# Shaping a minibinder's interface with a Mog1p/PsbP-like protein

The target, a Mog1p/PsbP-like protein from Microbotryomycetes: MSTSRPLYGGAITASVPANYVDASDLRQVPDTQEVFLAPDSDLSYIVEVLELVKDEQSEHDLDKAARFHFSSLAHDNSALSSTVSSVSTPSAAPKPSGPGLPIVQGPTVLTGTQTVSKFNRPASEADTVLIQLALWRIPQRDADVTLCVNFPVRMGETGEERSADEARRVFEEAVRSFEIRDFGLFAGGEAA

The starting binder, 94 residues long: GLLAIEPEEDGNVTTYRFYFSPDNDEFYDENGVNVTLVEATIEDDEDGDTSNVRMSRYDADGNLLSERSVDIPKEDAHRIAFQVHLIPPGGLFE

The two are predicted to dock like this:
């Protein structure tokens, strides 16, 4: 993992391209988020630590949880439309965290689009945003972790298809490399 | 909120101004003060391959609230100065 970066002080690590800009260097970012921006496109890479969504009881619940987070993003983005293209859960059993450590469920991978109008633009100039979302769930710590790679596509712009391929590759590498190293990051869990 | 961008150029320095409405709850500093103006100052290193991007944040009375800067490749600096203030989908929320 040649580009692995410490997130949340190293409690999470994941691959981020070395040339991506950490948004916190330029603006305030909520403590629950890590935000990276591609330098040569409108691609954004966002990790977020959230409270557990309470519909997680089965593989159906993993699907429902990912869909809930995607819908929450649509609300926060004031999206004009929101469409899920695919949802997949791991074919393998949940990865063991180690002796005495919480079980991490996922990742559940959701791909979709949202139509979003930037605040200073009319709705007729809305972007179609390609969104790839990965969800890890840690029920014993009452936590969901999402990782999103977002790529706005404007109609008629040359080169946007190559950036969509970059977004897919960045997302796949981020998911493959994702690791929780310190479960103390999450708010206190309940004894199960 | 309304964002207006008015670039100024002076030699190797470009300044963008991003204006935010006073009721934009998504743009508060660490102390809970509403940020109404962000000035992005991009200074190109004429002989190097980077630009310094400095973000200066102001309240409604024109007081400087905070300033952060980073060196970014020249070809990318202007895009990053814009992108960091647009709320990217799936991103920076209150």
């Amino acid at each position: 993992m040649s580009t692995s970066r410490p997130l949340y002080g190293g409690a999470i690590t994941a691959s981020v391209p070395a040339n991506y800009v950490d948004a916190s260097d330029l603006r305030q970012v909520p403590d629950t988020q890590e935000v990276f921006l591609a330098p040569d496109s409108d691609l954004s890479y966002i990790v977020e630590v959230l409270e557990l969504v309470k519909d997680e009881q089965s593989e159906h619940d993993l699907d429902k949880a990912a869909r809930f987070h995607f819908s929450s993003l649509a609300h926060d983005n004031s999206a004009l439309s929101s469409t899920v293209s695919s949802v997949s859960t791991p074919s393998a059993a949940p990865k063991p965290s180690g002796p005495g450590l919480p079980i991490v469920q996922g990742p559940t991978v959701l791909t979709g689009t949202q139509t979003v109008s930037k605040f200073n633009r009319p709705a007729s100039e809305a972007d179609t945003v390609l969104i790839q979302l990965a969800l890890w769930r840690i029920p014993q710590r009452d936590a969901d972790v999402t990782l999103c790679v977002n790529f706005p596509v404007r109609m008629g712009e040359t080169g946007e298809e190559r950036s969509a391929d970059e977004a897919r590759r960045v997302f796949e590498e981020a998911v493959r490399s994702f690791e929780i190293r310190d479960f103390g990051l999450f708010a206190g869990g309940e004894a199960a | 909120g309304l964002l207006a961008i008015e670039p100024e150029e002076d030699g190797n320095v470009t300044t963008y101004r991003f204006y935010f409405s006073p009721d934009n709850d998504e743009f508060y500093d660490e102390n809970g003060v509403n940020v109404t103006l962000v000035e992005a100052t991009i200074e190109d290193d004429e002989d190097g391959d980077t630009s310094n991007v400095r973000m200066s944040r102001y309240d409604a009375d024109g007081n400087l609230l905070s300033e952060r800067s980073v060196d970014i490749p020249k070809e990318d600096a202007h895009r990053i100065a814009f992108q960091v203030h647009l709320i990217p989908p799936g991103g920076l929320f209150e």

The site centres on two stretches of the target. One runs from V21 to R27 and offers acidic D25, hydrophobic L26 and exposed backbone to the binder's fourth and fifth strands and its helix. The other, L37 to S44, lies mostly along that helix. The binder's C-terminal tail reaches further across the surface.

All structures and changes in binding described here are predicted, not measured. Each round makes one mutation in the parent, the best binder so far.

## The binder's fifth strand, tail and helix

Round 1 changes V to K at position 70, in the fifth strand, where valine rests against target D25 and L26. Predicted binding is stronger than the parent's, and K70 is kept. Lysine holds both contacts and adds a salt bridge to D25, which probably explains the gain.

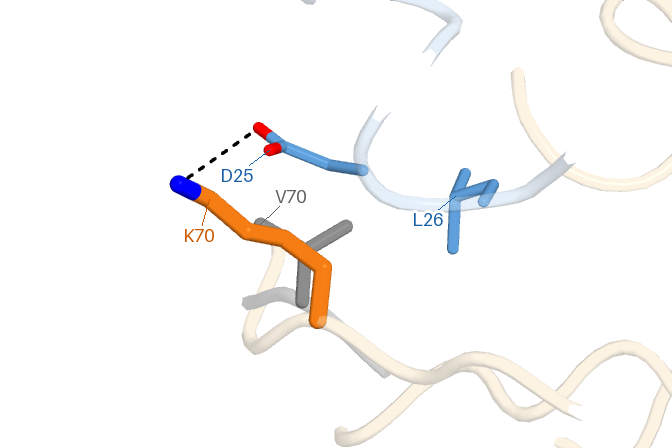
V to K at position 70, with the old side chain gray, the new one orange, and target D25 and L26 blue. Only one of the repeated predictions is pictured each time, with dashes for its possible hydrogen bonds; the description keeps to bonds found in a majority of the models.

Round 2 changes E to R at position 94, the tip of the tail, which has no lasting contact with the target. Modelled engagement improves, and R94 is carried forward. Arginine only grazes target P30, and binder L92 leaves target V35, so these contacts do not explain the gain.

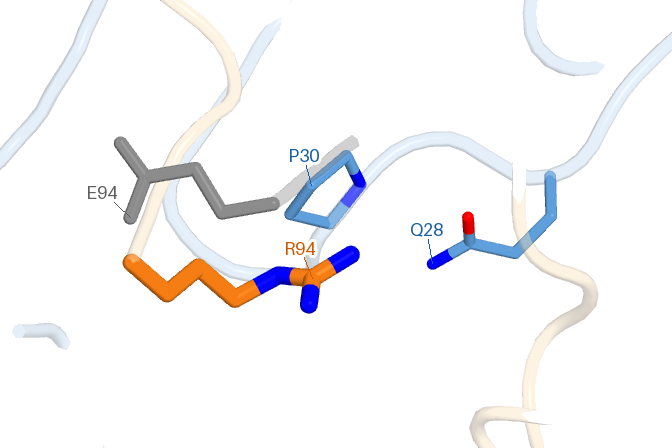
E to R at position 94 near target Q28 and P30, with the old binder laid onto the new pose.

Round 3 changes D to F at position 76, a helix residue lying against target P39. Predicted affinity decreases sharply, and the parent stays. The variant cannot be placed reliably on the target; the aromatic ring may be too bulky for this spot.

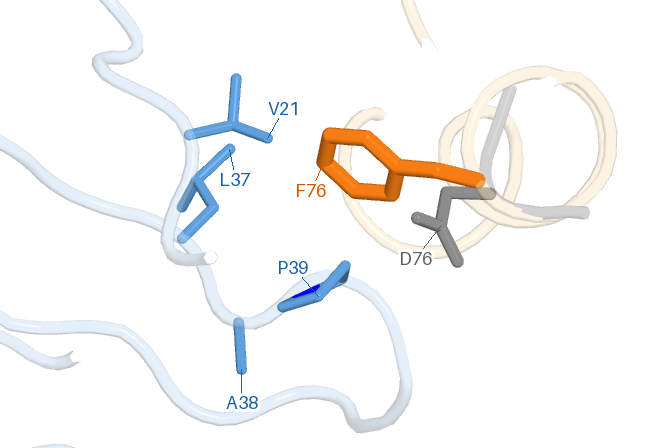
D to F at position 76, laid onto the parent's pose near target V21, L37, A38 and P39.

## The strand facing target L26 and R27

Round 4 changes R to K at position 57, in the fourth strand. Arginine hydrogen-bonds to the backbone of target L26 and leans on target R27. The mutation severely compromises computed affinity and is dropped. Lysine still meets R27 but loses the hydrogen bond, suggesting that positive charge alone is not enough.

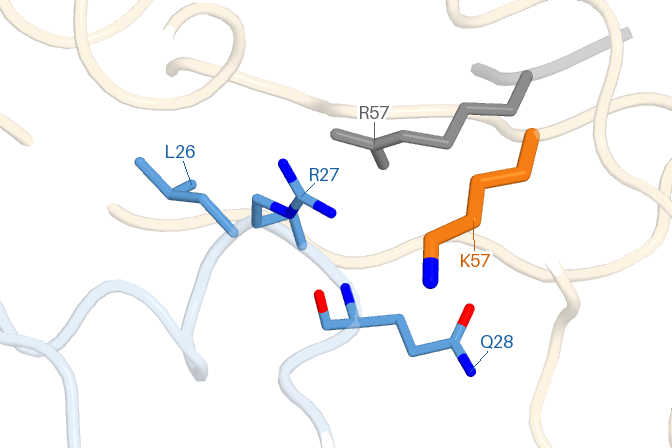
R to K at position 57, with target L26, R27 and Q28.

Round 5 replaces the same arginine, changing R to Y at position 57. The binder is predicted to gain affinity, and Y57 joins the parent. Tyrosine keeps both the backbone bond and the R27 contact, while binder V84 gains contact with target L26. A neutral ring plausibly suits the neighbouring target arginine better than another positive charge does.

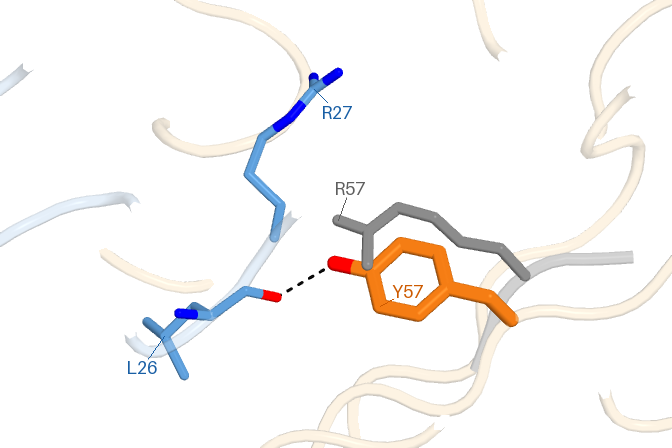
R to Y at position 57, with target L26 and R27.

## The tail and the neighbours of target R27 and Q28

Round 6 changes L to I at position 92, a tail residue touching target I46. No effect on affinity is expected, so L92 stays. Isoleucine trades that contact for a hydrogen bond from its backbone to target Q33, perhaps an even exchange.

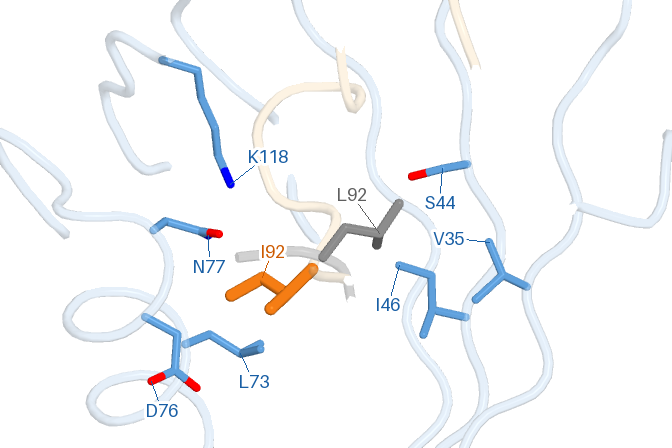
L to I at position 92, amid target residues including V35, I46 and L73.

Round 7 changes G to N at position 90, where the tail brushes target D76. Predicted binding is equivalent to the parent's, and glycine remains. Asparagine settles against target I46, a contact that apparently adds little.

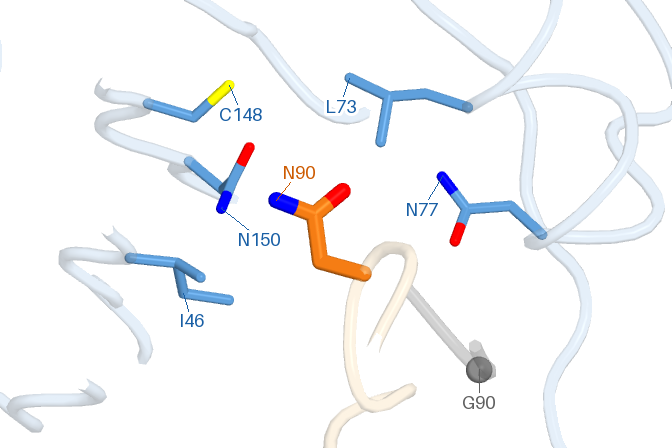
G to N at position 90 near target I46, L73 and N77, with the old binder laid onto the new pose.

Round 8 changes H to V at position 85, a helix residue just within reach of target R27. Modelled engagement improves, and V85 is kept. Valine touches R27 just as lightly, but binder E30 and R68 gain contacts with target Q28, and binder Y57 with target L26, while binder Q83 loses its bond to target L43. The benefit may be indirect, through a shift in how the binder sits.

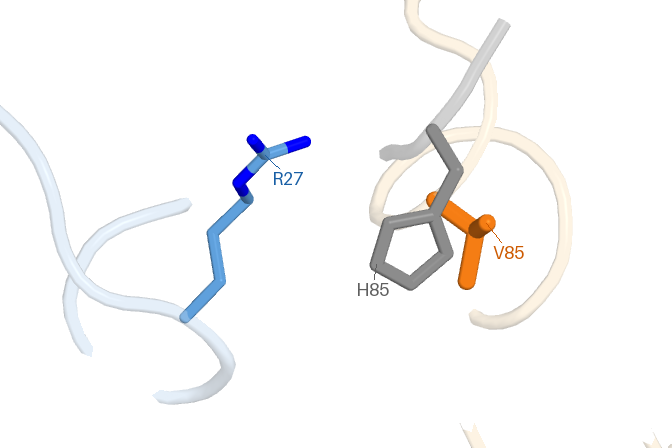
H to V at position 85, with target R27.

Round 9 changes E to Q at position 30, a loop residue that lies against target Q28 and hydrogen-bonds to it through its own backbone. Predicted affinity is maintained, and E30 stays. Glutamine makes the same contacts, so the charge seems unimportant.

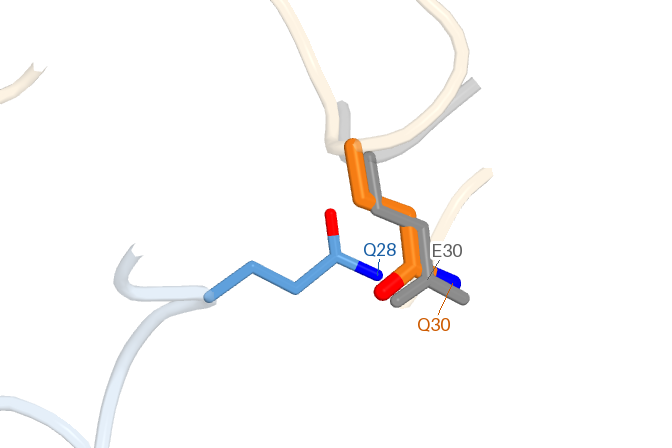
E to Q at position 30, with target Q28.

## The helix along the target's P39 loop

Round 10 changes D to V at position 76, the helix contact with target P39. Computed affinity is conserved, and the parent is unchanged. Valine also rests on P39. Set beside the phenylalanine result, this suggests that size matters more here than charge.

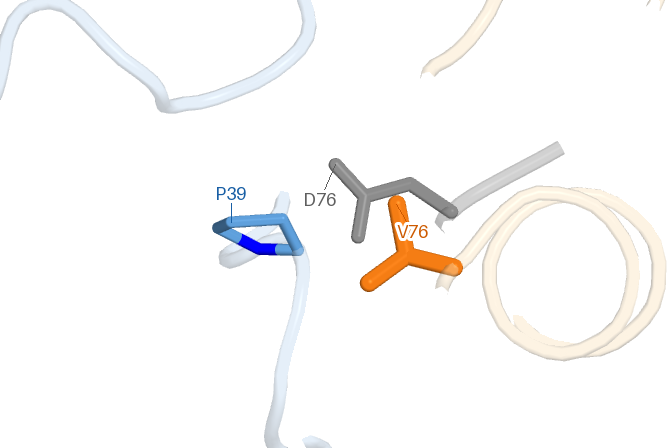
D to V at position 76, with target P39.

Round 11 changes Q to R at position 83, where glutamine hydrogen-bonds from the helix to the backbone of target A38 and S41. The prediction is parity with the parent, which keeps Q83. Arginine preserves both bonds, adds one to the backbone of target L43 and touches target L37 and D42. The shared bonds may be what counts.

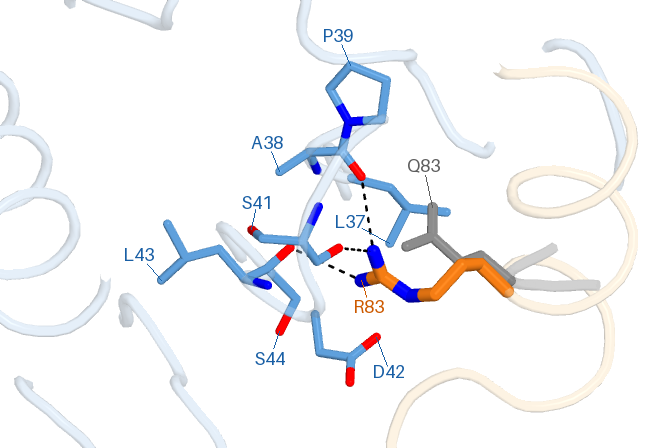
Q to R at position 83, with target residues including A38, S41 and L43.

Round 12 changes R to S at position 79, a helix residue that contacts target D40 and S41 and forms a salt bridge with target D42. No effect on affinity is expected, and R79 remains. Serine instead bonds to the backbone of target P39. Together with new hydrogen bonds elsewhere, this may offset the lost bridge.

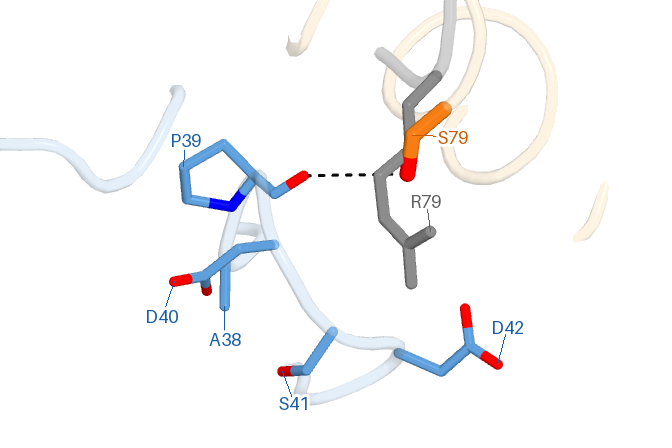
R to S at position 79, with target A38 through D42.

## Across the tail, helix and sheet

Round 13 changes P to N at position 89, in the tail, where proline skims target K118. Predicted binding matches the parent's, so proline stays. Asparagine makes only glancing contact with target I46, L73 and N77, and neither residue appears to anchor the tail.

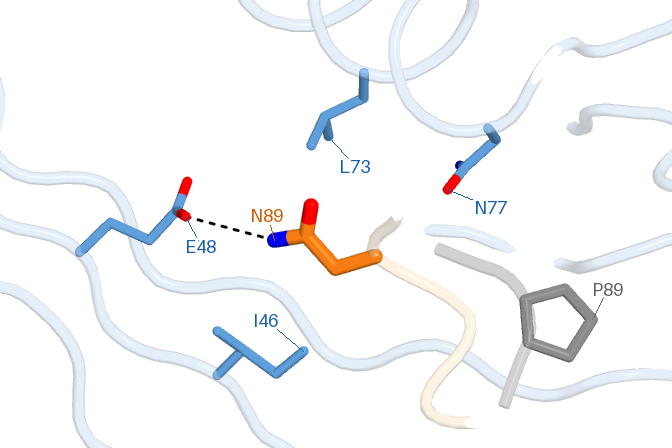
P to N at position 89 near target I46, E48, L73 and N77, with the old binder laid onto the new pose.

Round 14 changes F to E at position 93, a tail residue resting on target P30. Modelled engagement is comparable, and F93 is retained. Glutamate finds no stable partner, and binder E30 and R68 each lose an interaction with target Q28, suggesting that these contacts are dispensable.

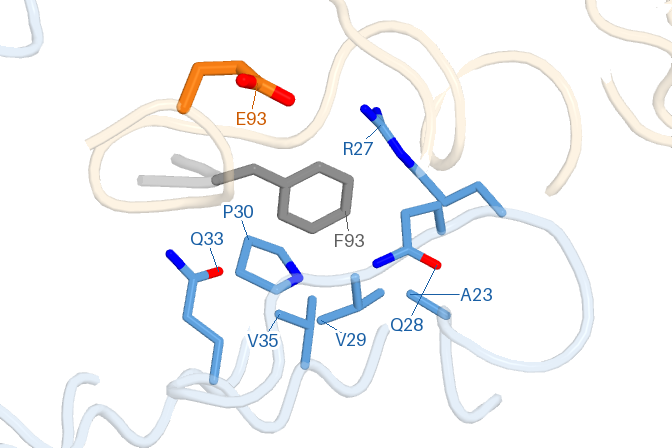
F to E at position 93, with target residues including Q28, P30 and Q33.

Round 15 changes V to I at position 84, a helix residue that touches target L26 and R27 and bonds to R27 through its own backbone. Predicted affinity is maintained, and V84 stays. Isoleucine keeps these contacts and also reaches target A23 and L37. There seems to be room for the extra carbon, but little reward.

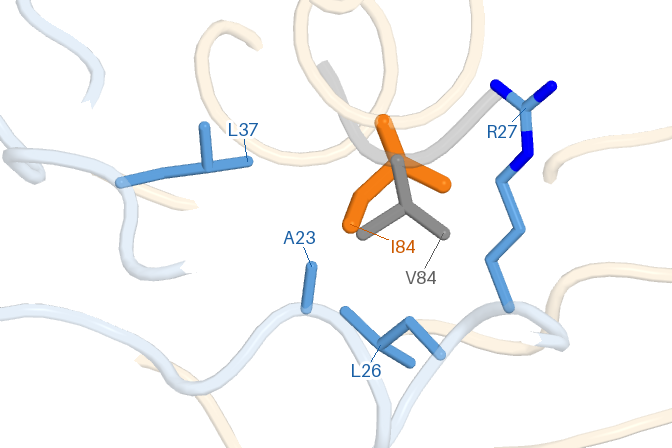
V to I at position 84, with target A23, L26, R27 and L37.

Round 16 changes Y to V at position 57, where tyrosine lies against target L26 and R27 and bonds to the L26 backbone. Computed affinity is compromised, so Y57 remains. Valine makes no persistent contact, probably because it is too short and its side chain cannot hydrogen-bond.

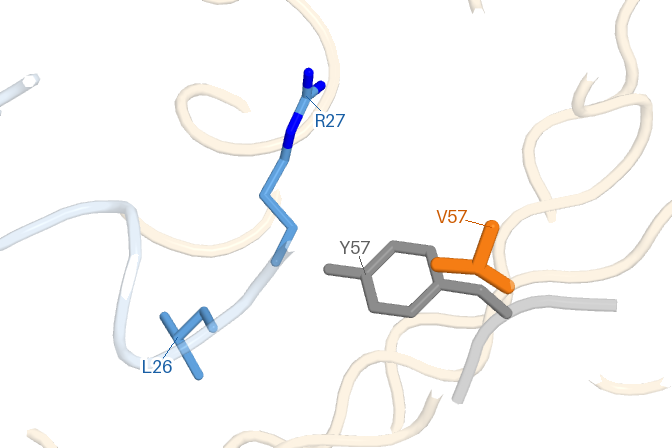
Y to V at position 57, with target L26 and R27.

Round 17 changes F to M at position 93, the tail's contact with target P30. The binder is expected to match the parent in affinity, and F93 stays. Methionine lightly brushes target T32, Q33, E48 and D76. Like the glutamate result, this points to a permissive position.

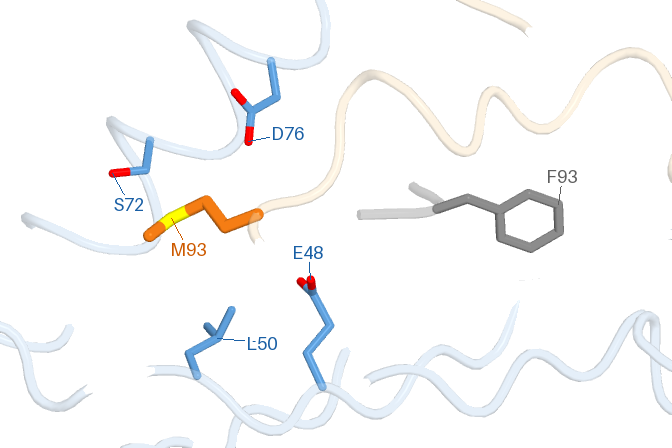
F to M at position 93 near target E48, L50, S72 and D76, with the old binder laid onto the new pose.

Round 18 changes Q to V at position 83, the helix residue bonded to the backbone of target A38 and S41. The predicted effect on affinity is strongly detrimental, and Q83 is kept. No dependable bound arrangement emerges. Valine cannot make the side-chain hydrogen bonds that glutamine and arginine share, which is a likely cause.

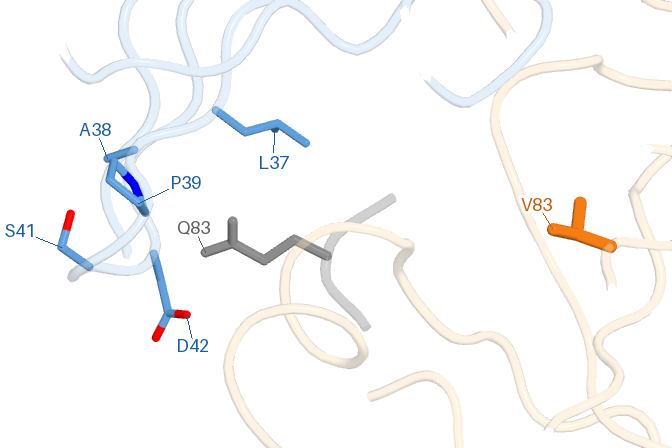
Q to V at position 83, laid onto the parent's pose near target L37, A38, P39, S41 and D42.

## The whole interface

The best design overall: GLLAIEPEEDGNVTTYRFYFSPDNDEFYDENGVNVTLVEATIEDDEDGDTSNVRMSYYDADGNLLSERSKDIPKEDAHRIAFQVVLIPPGGLFR

It carries Y57, K70, V85 and R94, and is predicted to bind far better than the start, with a confidently modelled interface. In this complex, binder R94 forms salt bridges with target E48 and D76, which are not seen when the mutation first enters.

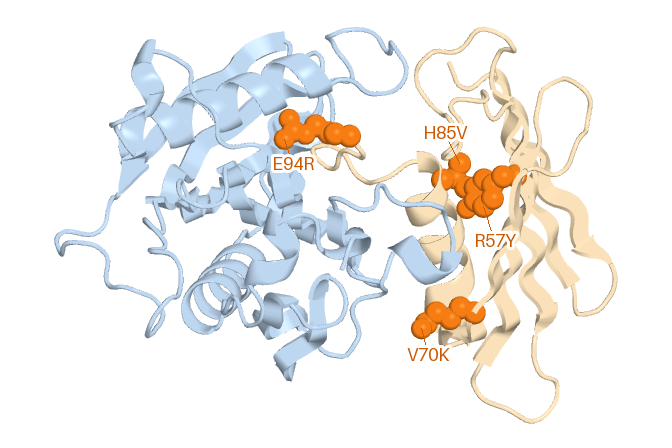
The final complex, with the target pale blue, the binder pale orange and side chains that differ from the start as orange spheres.

Around target D25 to R27, the predictions favor a side chain at binder position 57 that hydrogen-bonds to the L26 backbone, with tyrosine the best of those tried. They also favor lysine at 70 to pair with target D25, and accept valine or isoleucine at 84. Valine is preferred to histidine at 85, perhaps indirectly. Binder V53, M55 and R68 also cover target L26, though no round tests them.

Along the target's P39 loop, the predictions favor a long hydrogen-bonding side chain at binder position 83, glutamine or arginine, and a compact one at 76. In the tail they prefer arginine to glutamate at 94, while positions 89, 90, 92 and 93 tolerate the mutations tried, as do 30 and 79 elsewhere. They argue against phenylalanine at 76, lysine or valine at 57, and valine at 83. Above all, they favor keeping the hydrogen bonds from positions 57 and 83 to the target's backbone.